Varying an antibody Fv against an aphid homeodomain-only protein

A glutamate near the end of a helix, touched by both antibody chains, marked the binding site on the homeodomain-only protein of Aphidinae. All structures and binding outcomes described here were predicted by computer, not measured.

Target sequence: MDFSNKAANNNIPLSDEVLEVLESQFNKVKTLHSTDLEIIAAELGVRDNDVKMWYTNRLAAWRRSQGLSDCFGQL

Starting Fv: VH: QVQLVQSGAEVKKPGASVKVSCKAFGYTFTDNLMHWVRQAPGQGLEWVGWILPKKGYTRYAQKFQGRVTMTRDTSISTAYMELSRLRSDDTAVYYCARMKMGYGPQLDSWGQGTMVTVSS VL: DIQMTQSPSSVSASVGDRVTIACQASQYISSFFNWYQQRPGKAPQLLIYAAKNLASGVPSRFSGSGSGTDFTLTINSLQPEDFATYYCQQALLLPATFGGGTKLEIK

A model of the two together, with the target as the first chain:
Amino acid sequence: MDFSNKAANNNIPLSDEVLEVLESQFNKVKTLHSTDLEIIAAELGVRDNDVKMWYTNRLAAWRRSQGLSDCFGQL
Amino acid sequence: QVQLVQSGAEVKKPGASVKVSCKAFGYTFTDNLMHWVRQAPGQGLEWVGWILPKKGYTRYAQKFQGRVTMTRDTSISTAYMELSRLRSDDTAVYYCARMKMGYGPQLDSWGQGTMVTVSS
Amino acid sequence: DIQMTQSPSSVSASVGDRVTIACQASQYISSFFNWYQQRPGKAPQLLIYAAKNLASGVPSRFSGSGSGTDFTLTINSLQPEDFATYYCQQALLLPATFGGGTKLEIK
């Protein structure tokens, strides 16, 4: 999602290729543990804090989009 | 300058185990994946697995699951690969290789290799 | 597993020649792709990372191109030290797989 991905990566120094992989992982599983993110970062050769920040932002954006589609619910 | 120094050549009989060491110099050992790659005589490169020294996390190629164990000692910046129940087709040079942190995965520094010969 | 197919398996060439080596992935790998050089009796050395970026200390006569599934290594004006075996590698998924190698021999 262009909006969600753009918001999630704001001020995080990740290449477009890395973001493509991270977005693919996020679309498969929304509930990744800290350990999973550390392994993903290690395998991509990027800092684990950058991936954790991206994931936190991306999850928040996704939850907001789900809440916007449910007028009376909350996430 | 990054340097990886491996233990010396080993000759083993079938059914034995071998443990190869890889001592790292010139970078922060704990932050980078250490990969193990082998090369049978006259053959190409085959990935064995990696270890993340910071936490000791490992991933192994399916072919080696149950026979390989990768460990490290962070106090001496040394990674280890142990391969058990050796067979003649495990005869190969075993390399350690560091994955550089930064843009994309890359094995930018390799050890000199450890020849493991399995023969009866 | 992602299969990496290198071609040709060997090349015979002269100093000063231009050589091109191809590598094809069995599925899309973006630019998660590397080239390694292995001289006889030595460990492999990183040559090109992320499909097209020269590793530190690699001469500009080497270049890489491609994205997705089709990748090319080009060596312009071969030097004597370039006679070696070249391996491609995908770095997107485990197991990290290598091509079968291309042996570059002096004619």

Numbering is sequential along each chain. Binder residues carry the prefix VH or VL, and unprefixed residues belong to the target. Initially the glutamate, E43, formed a salt bridge with VH R59 and a hydrogen bond with VH W50, and packed against VH L33 and VL L94. Each step edited the working design, the best variant so far, and only improvements were carried forward.

With VH R59→S/VH Y103→D/VL F32→L in place, the binder was predicted to roughly match the starting design. VH S59 gave up the salt bridge to E43, and VH D103, like the tyrosine, only grazed the target. VL F32 had covered E17, V18, V21 and L44, whereas the smaller leucine reached only E17. Although VH M99 gained packing on G45, the contacts did not readily explain why these losses were tolerated.

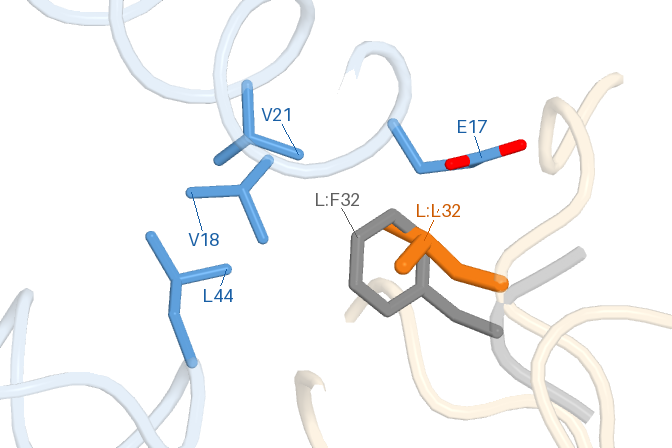
VL F32→L beside E17, V18, V21 and L44, with the old side chain in gray, the new in orange and target residues in blue. In every panel, a dashed line is a polar contact in that particular model; the description keeps to bonds found in a majority of the models.

Under VH L33→Y/VH Y57→Q/VH P105→M, the computed affinity fell. The leucine had rested on A42 and E43, the proline on L44, and the tyrosine on T35 and I39 while hydrogen-bonding to E38. The variant could not be placed reliably, so disruption of this largely nonpolar packing was only a plausible cause.

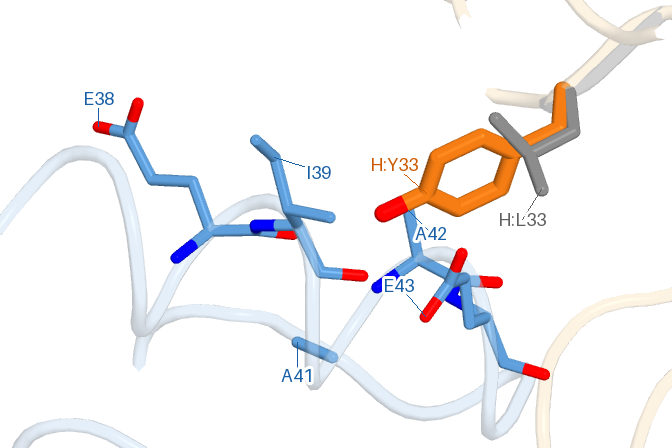
VH L33→Y, overlaid on the earlier design's pose, near I39, A42 and E43.

For VH M99→R/VH G102→Q/VL S30→K, predicted binding dropped sharply. VH G102 had made a main-chain hydrogen bond with G45, while the methionine and serine had only brushed the target. No dependable pose emerged to show whether added bulk or added positive charge was responsible.

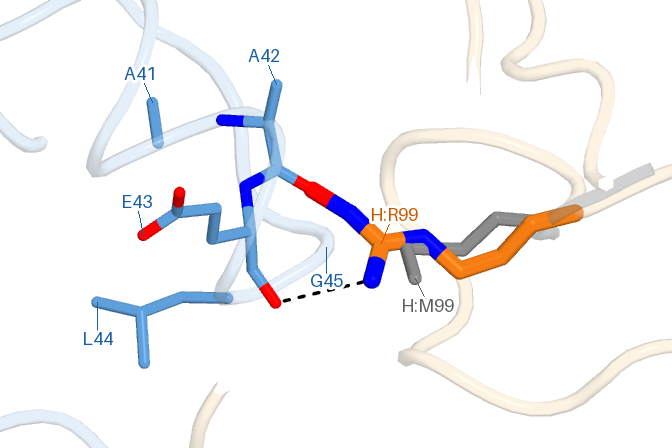
VH M99→R beside the target stretch from A41 to G45.

The computed verdict on VH L33→D/VH R59→P was a probable large loss of affinity. Both original residues had contacted E43, and the new geometry was uncertain. Aspartate may have repelled that glutamate, while proline removed a complementary charge and may have strained the backbone.

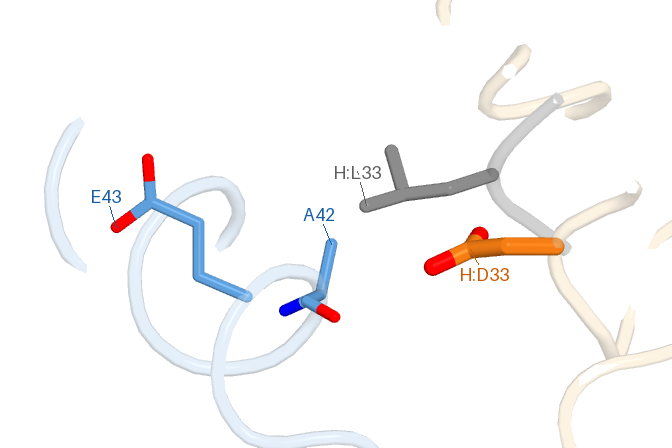
VH L33→D with A42 and E43.

Relative to the working design, VH L33→D/VH P105→R was predicted to strongly disfavor complex formation. Charged groups replaced the nonpolar side chains that had lain against A42, E43 and L44, and the binding mode was unresolved. Burying charge is costly, a likely explanation, although the aspartate was never tested alone.

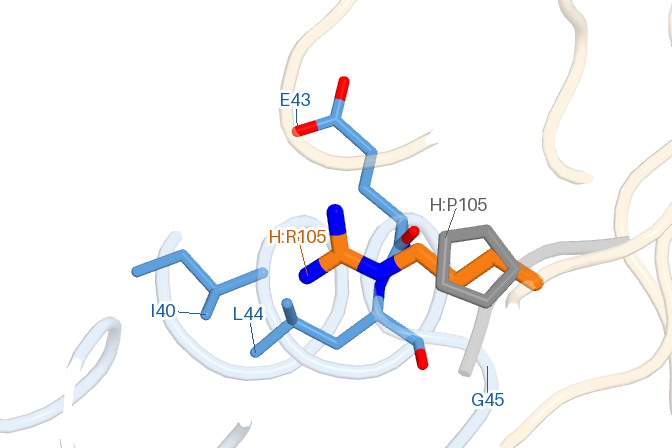
VH P105→R, overlaid on the earlier design's pose, near E43, L44 and G45.

The binder with VH M99→L/VL L94→N was expected to bind more tightly than the working design. VH L99 packed against E43, which the methionine had hardly reached. VL N94 replaced packing on E43 with a hydrogen bond, an amide being a natural partner for a carboxylate. Elsewhere, VH K54 gained a salt bridge to D48. Both edits were kept.

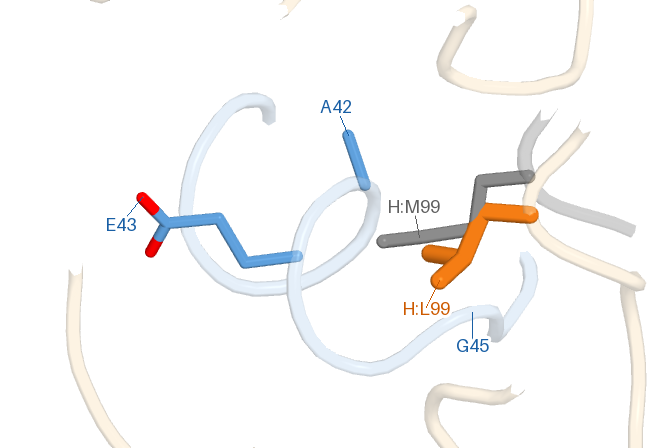
VH M99→L with A42, E43 and G45.

With VH W50→Y/VH L52→M in place, modelled binding appeared about level with the working design. The tryptophan had packed on I39 and E43; tyrosine retained the E43 contact and hydrogen-bonded to it. VH M52 touched I39 where leucine had touched A42. The contacts seemed merely redistributed, and neither edit was kept.

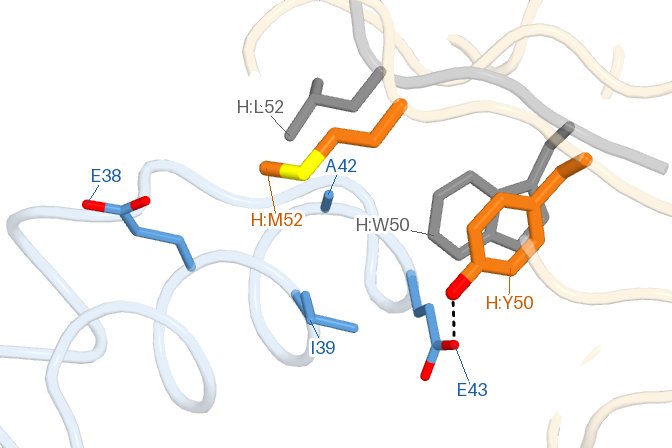
VH W50→Y/VH L52→M with E38, I39, A42 and E43.

Under VL N94→K/VL A96→R, the predicted affinity rose. Lysine surrendered the asparagine's hydrogen bond and found no lasting partner, but arginine reached the backbone of E43 from a position where alanine had made no steady contact. VH W50, VH Y57 and VH R59 gained packing on A42, E38 and I39, respectively. In exchange, VH L33 lost E43, VH L52 lost A42 and VH K54 lost D48. The arginine's hydrogen bond plausibly contributed, and both edits were carried forward.

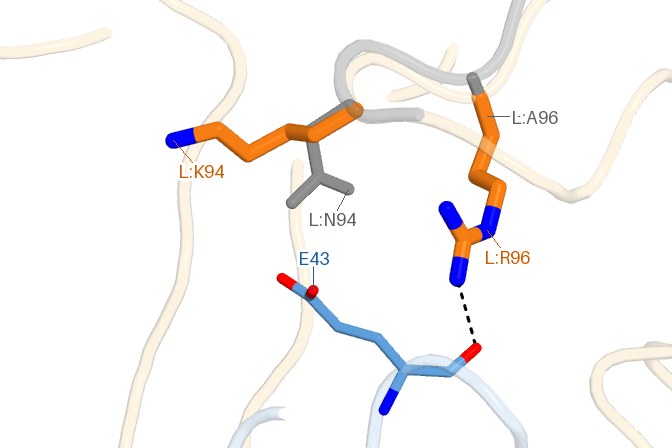
VL N94→K/VL A96→R beside E43.

For VH G102→L/VH G104→T/VL S30→Q, computed binding went down steeply. Both glycines had hydrogen-bonded to the G45 backbone, while the serine had skimmed E17 and E20. Enlarging both glycines at once may have hindered the loop's close approach, but there was no trustworthy structure to confirm this.

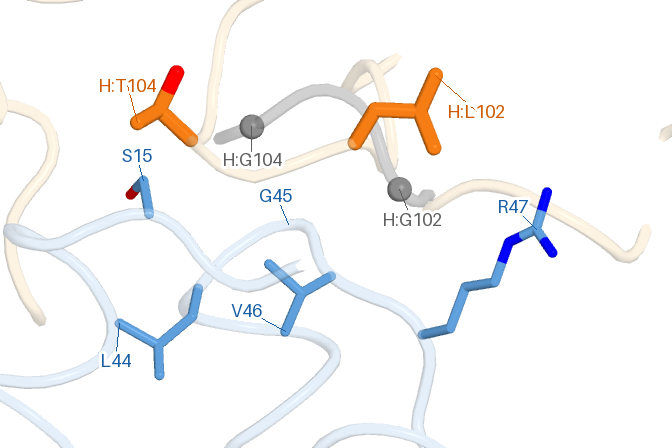
VH G102→L/VH G104→T with S15 and the target stretch from L44 to R47.

The prediction for VH K55→S/VH G102→Y was a likely large loss of affinity. Serine could not replace the lysine's salt bridge to E38, and an aromatic ring may have fitted poorly where glycine had met G45. The pose was uncertain, and the two effects could not be separated.

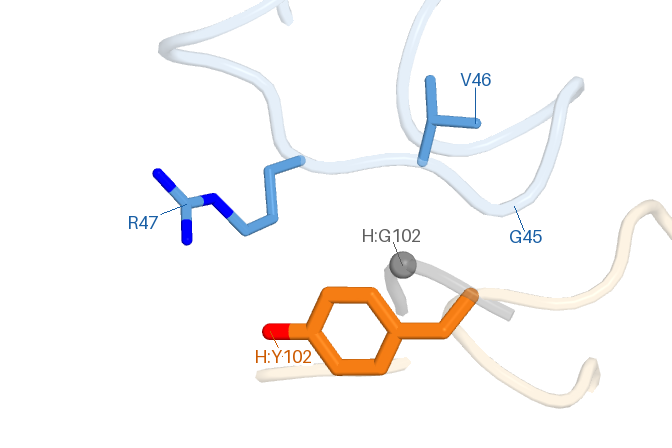
VH G102→Y with G45, V46 and R47.

Relative to the working design, VH L33→V/VH G104→T/VL K94→N seemed in the model to favor complex formation. Valine preserved the nonpolar contact with A42, threonine traded the glycine's backbone bond to G45 for packing on E17, and asparagine restored the hydrogen bond to E43. VH M101 moved from A42 to V46 and R47, and VH K54 regained D48. These gains apparently outweighed the loss of a VH Y103 backbone bond to G45 and of VL F32 packing on V18. All three edits were kept.

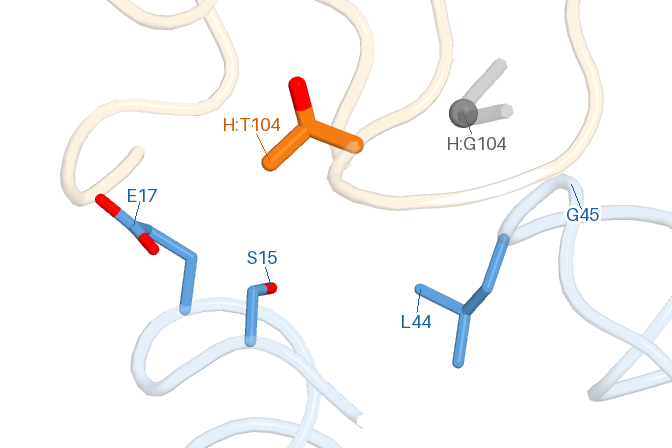
VH G104→T with S15, E17, L44 and G45.

The binder with VH Y103→L/VL R96→G was expected to bind far less tightly than the working design. Leucine reproduced the tyrosine's packing and backbone hydrogen bond at S15, but glycine lost the arginine's bond to the E43 backbone. VH T104 also left E17, and VL Y28 lost a hydrogen bond to E20. Removal of the arginine was the likelier cause, though this step did not isolate it.

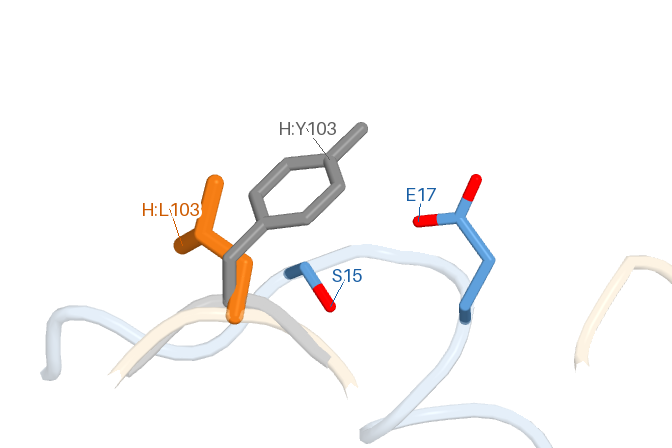
VH Y103→L with S15 and E17.

With VL L92→V/VL R96→P in place, the binder was predicted to fall far short of the working design. Valine, like leucine, scarcely met V21. Proline, which has no hydrogen-bond donor, lost the link to the E43 backbone, and VL N94 also released E43. New contacts from VH M101 to G45 and VH Y103 to E17 apparently did not compensate, again suggesting that the arginine mattered.

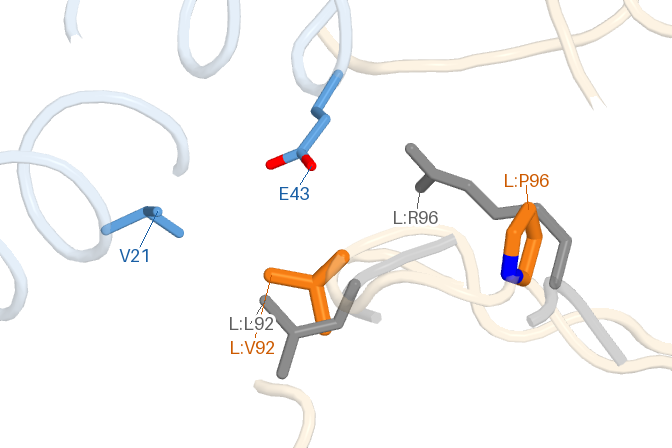
VL L92→V/VL R96→P with V21 and E43.

Under VH G102→D/VH T104→G, the computed affinity hardly moved. Aspartate kept the backbone bond to G45 and added packing and a salt bridge with R47, perhaps offset by the nearby negative charge of D50. VH G104 exchanged E17 packing for a backbone bond to G45. Meanwhile VH M101 shifted from V46 and R47 to A41, A42 and G45, and VH K54 lost D48. The edits were not kept, but they showed that VH position 102 could accept a side chain in this setting.

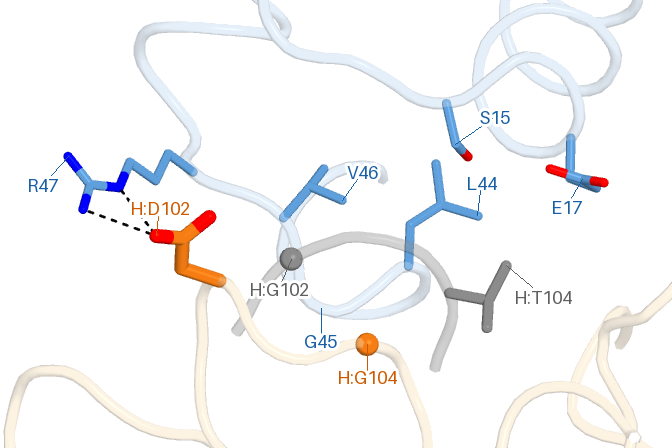
VH G102→D/VH T104→G with E17, G45 and R47.

For VH L99→M/VL N94→P, predicted binding went down. Methionine lay against G45, as the leucine by then did, whereas proline offered E43 packing in place of a hydrogen bond. VH W50 and VH R59 regained polar contacts with E43, the latter leaving I39, and VH M101 moved from R47 to G45. These mixed changes gave no clear explanation, and the edits were dropped.

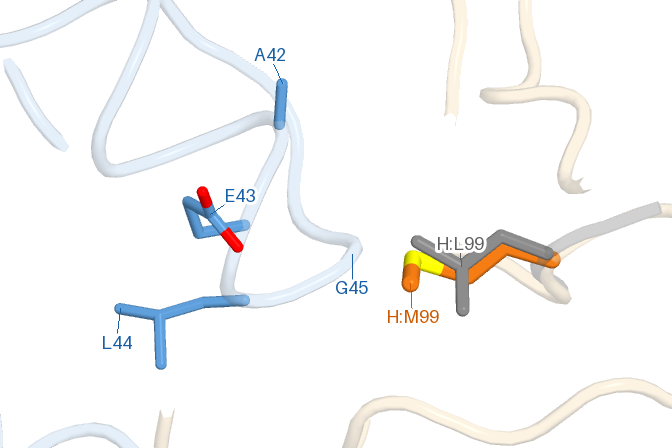
VH L99→M with A42, E43, L44 and G45.

The best design overall carried VH L33→V/VH M99→L/VH G104→T/VL L94→N/VL A96→R. Its interface was modelled with confidence, and it was predicted to bind far better than the start.

Final Fv: VH: QVQLVQSGAEVKKPGASVKVSCKAFGYTFTDNVMHWVRQAPGQGLEWVGWILPKKGYTRYAQKFQGRVTMTRDTSISTAYMELSRLRSDDTAVYYCARLKMGYTPQLDSWGQGTMVTVSS VL: DIQMTQSPSSVSASVGDRVTIACQASQYISSFFNWYQQRPGKAPQLLIYAAKNLASGVPSRFSGSGSGTDFTLTINSLQPEDFATYYCQQALLNPRTFGGGTKLEIK

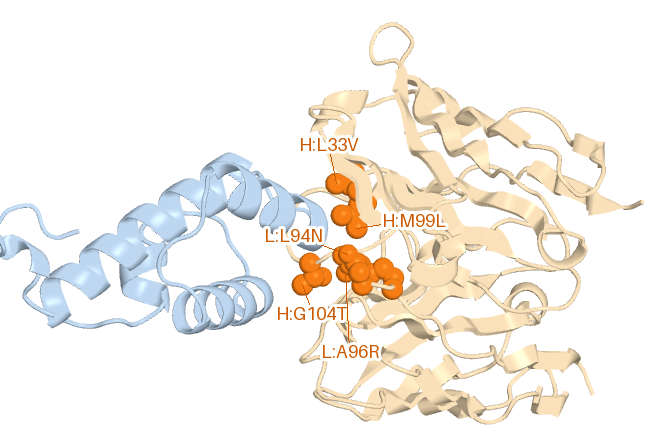
The final complex, with the target in pale blue, the binder in pale orange and the side chains that differ from the start as orange spheres.

The predictions favored hydrogen-bond donors around E43: a long arginine at VL 96 to reach its backbone and, less decisively, asparagine at VL 94. They favored modest nonpolar side chains at VH 33, VH 99 and VH 105, against A42, G45 and L44. Aromatic residues at VH 50, VH 57 and VL 32 covered the helices, although leucine was tolerated at VL 32, and lysines at VH 54 and VH 55 paired with D48 and E38. Beside the target's G45 loop, VH 102 and VH 104 served about equally as glycine and threonine or as aspartate and glycine.

Because edits always came in groups, individual effects remained inferences. Within that limit, the predictions argued against removing VL R96, placing aspartate or tyrosine at VH 33, replacing VH P105 with a long side chain, or putting a bulky neutral residue at VH 102.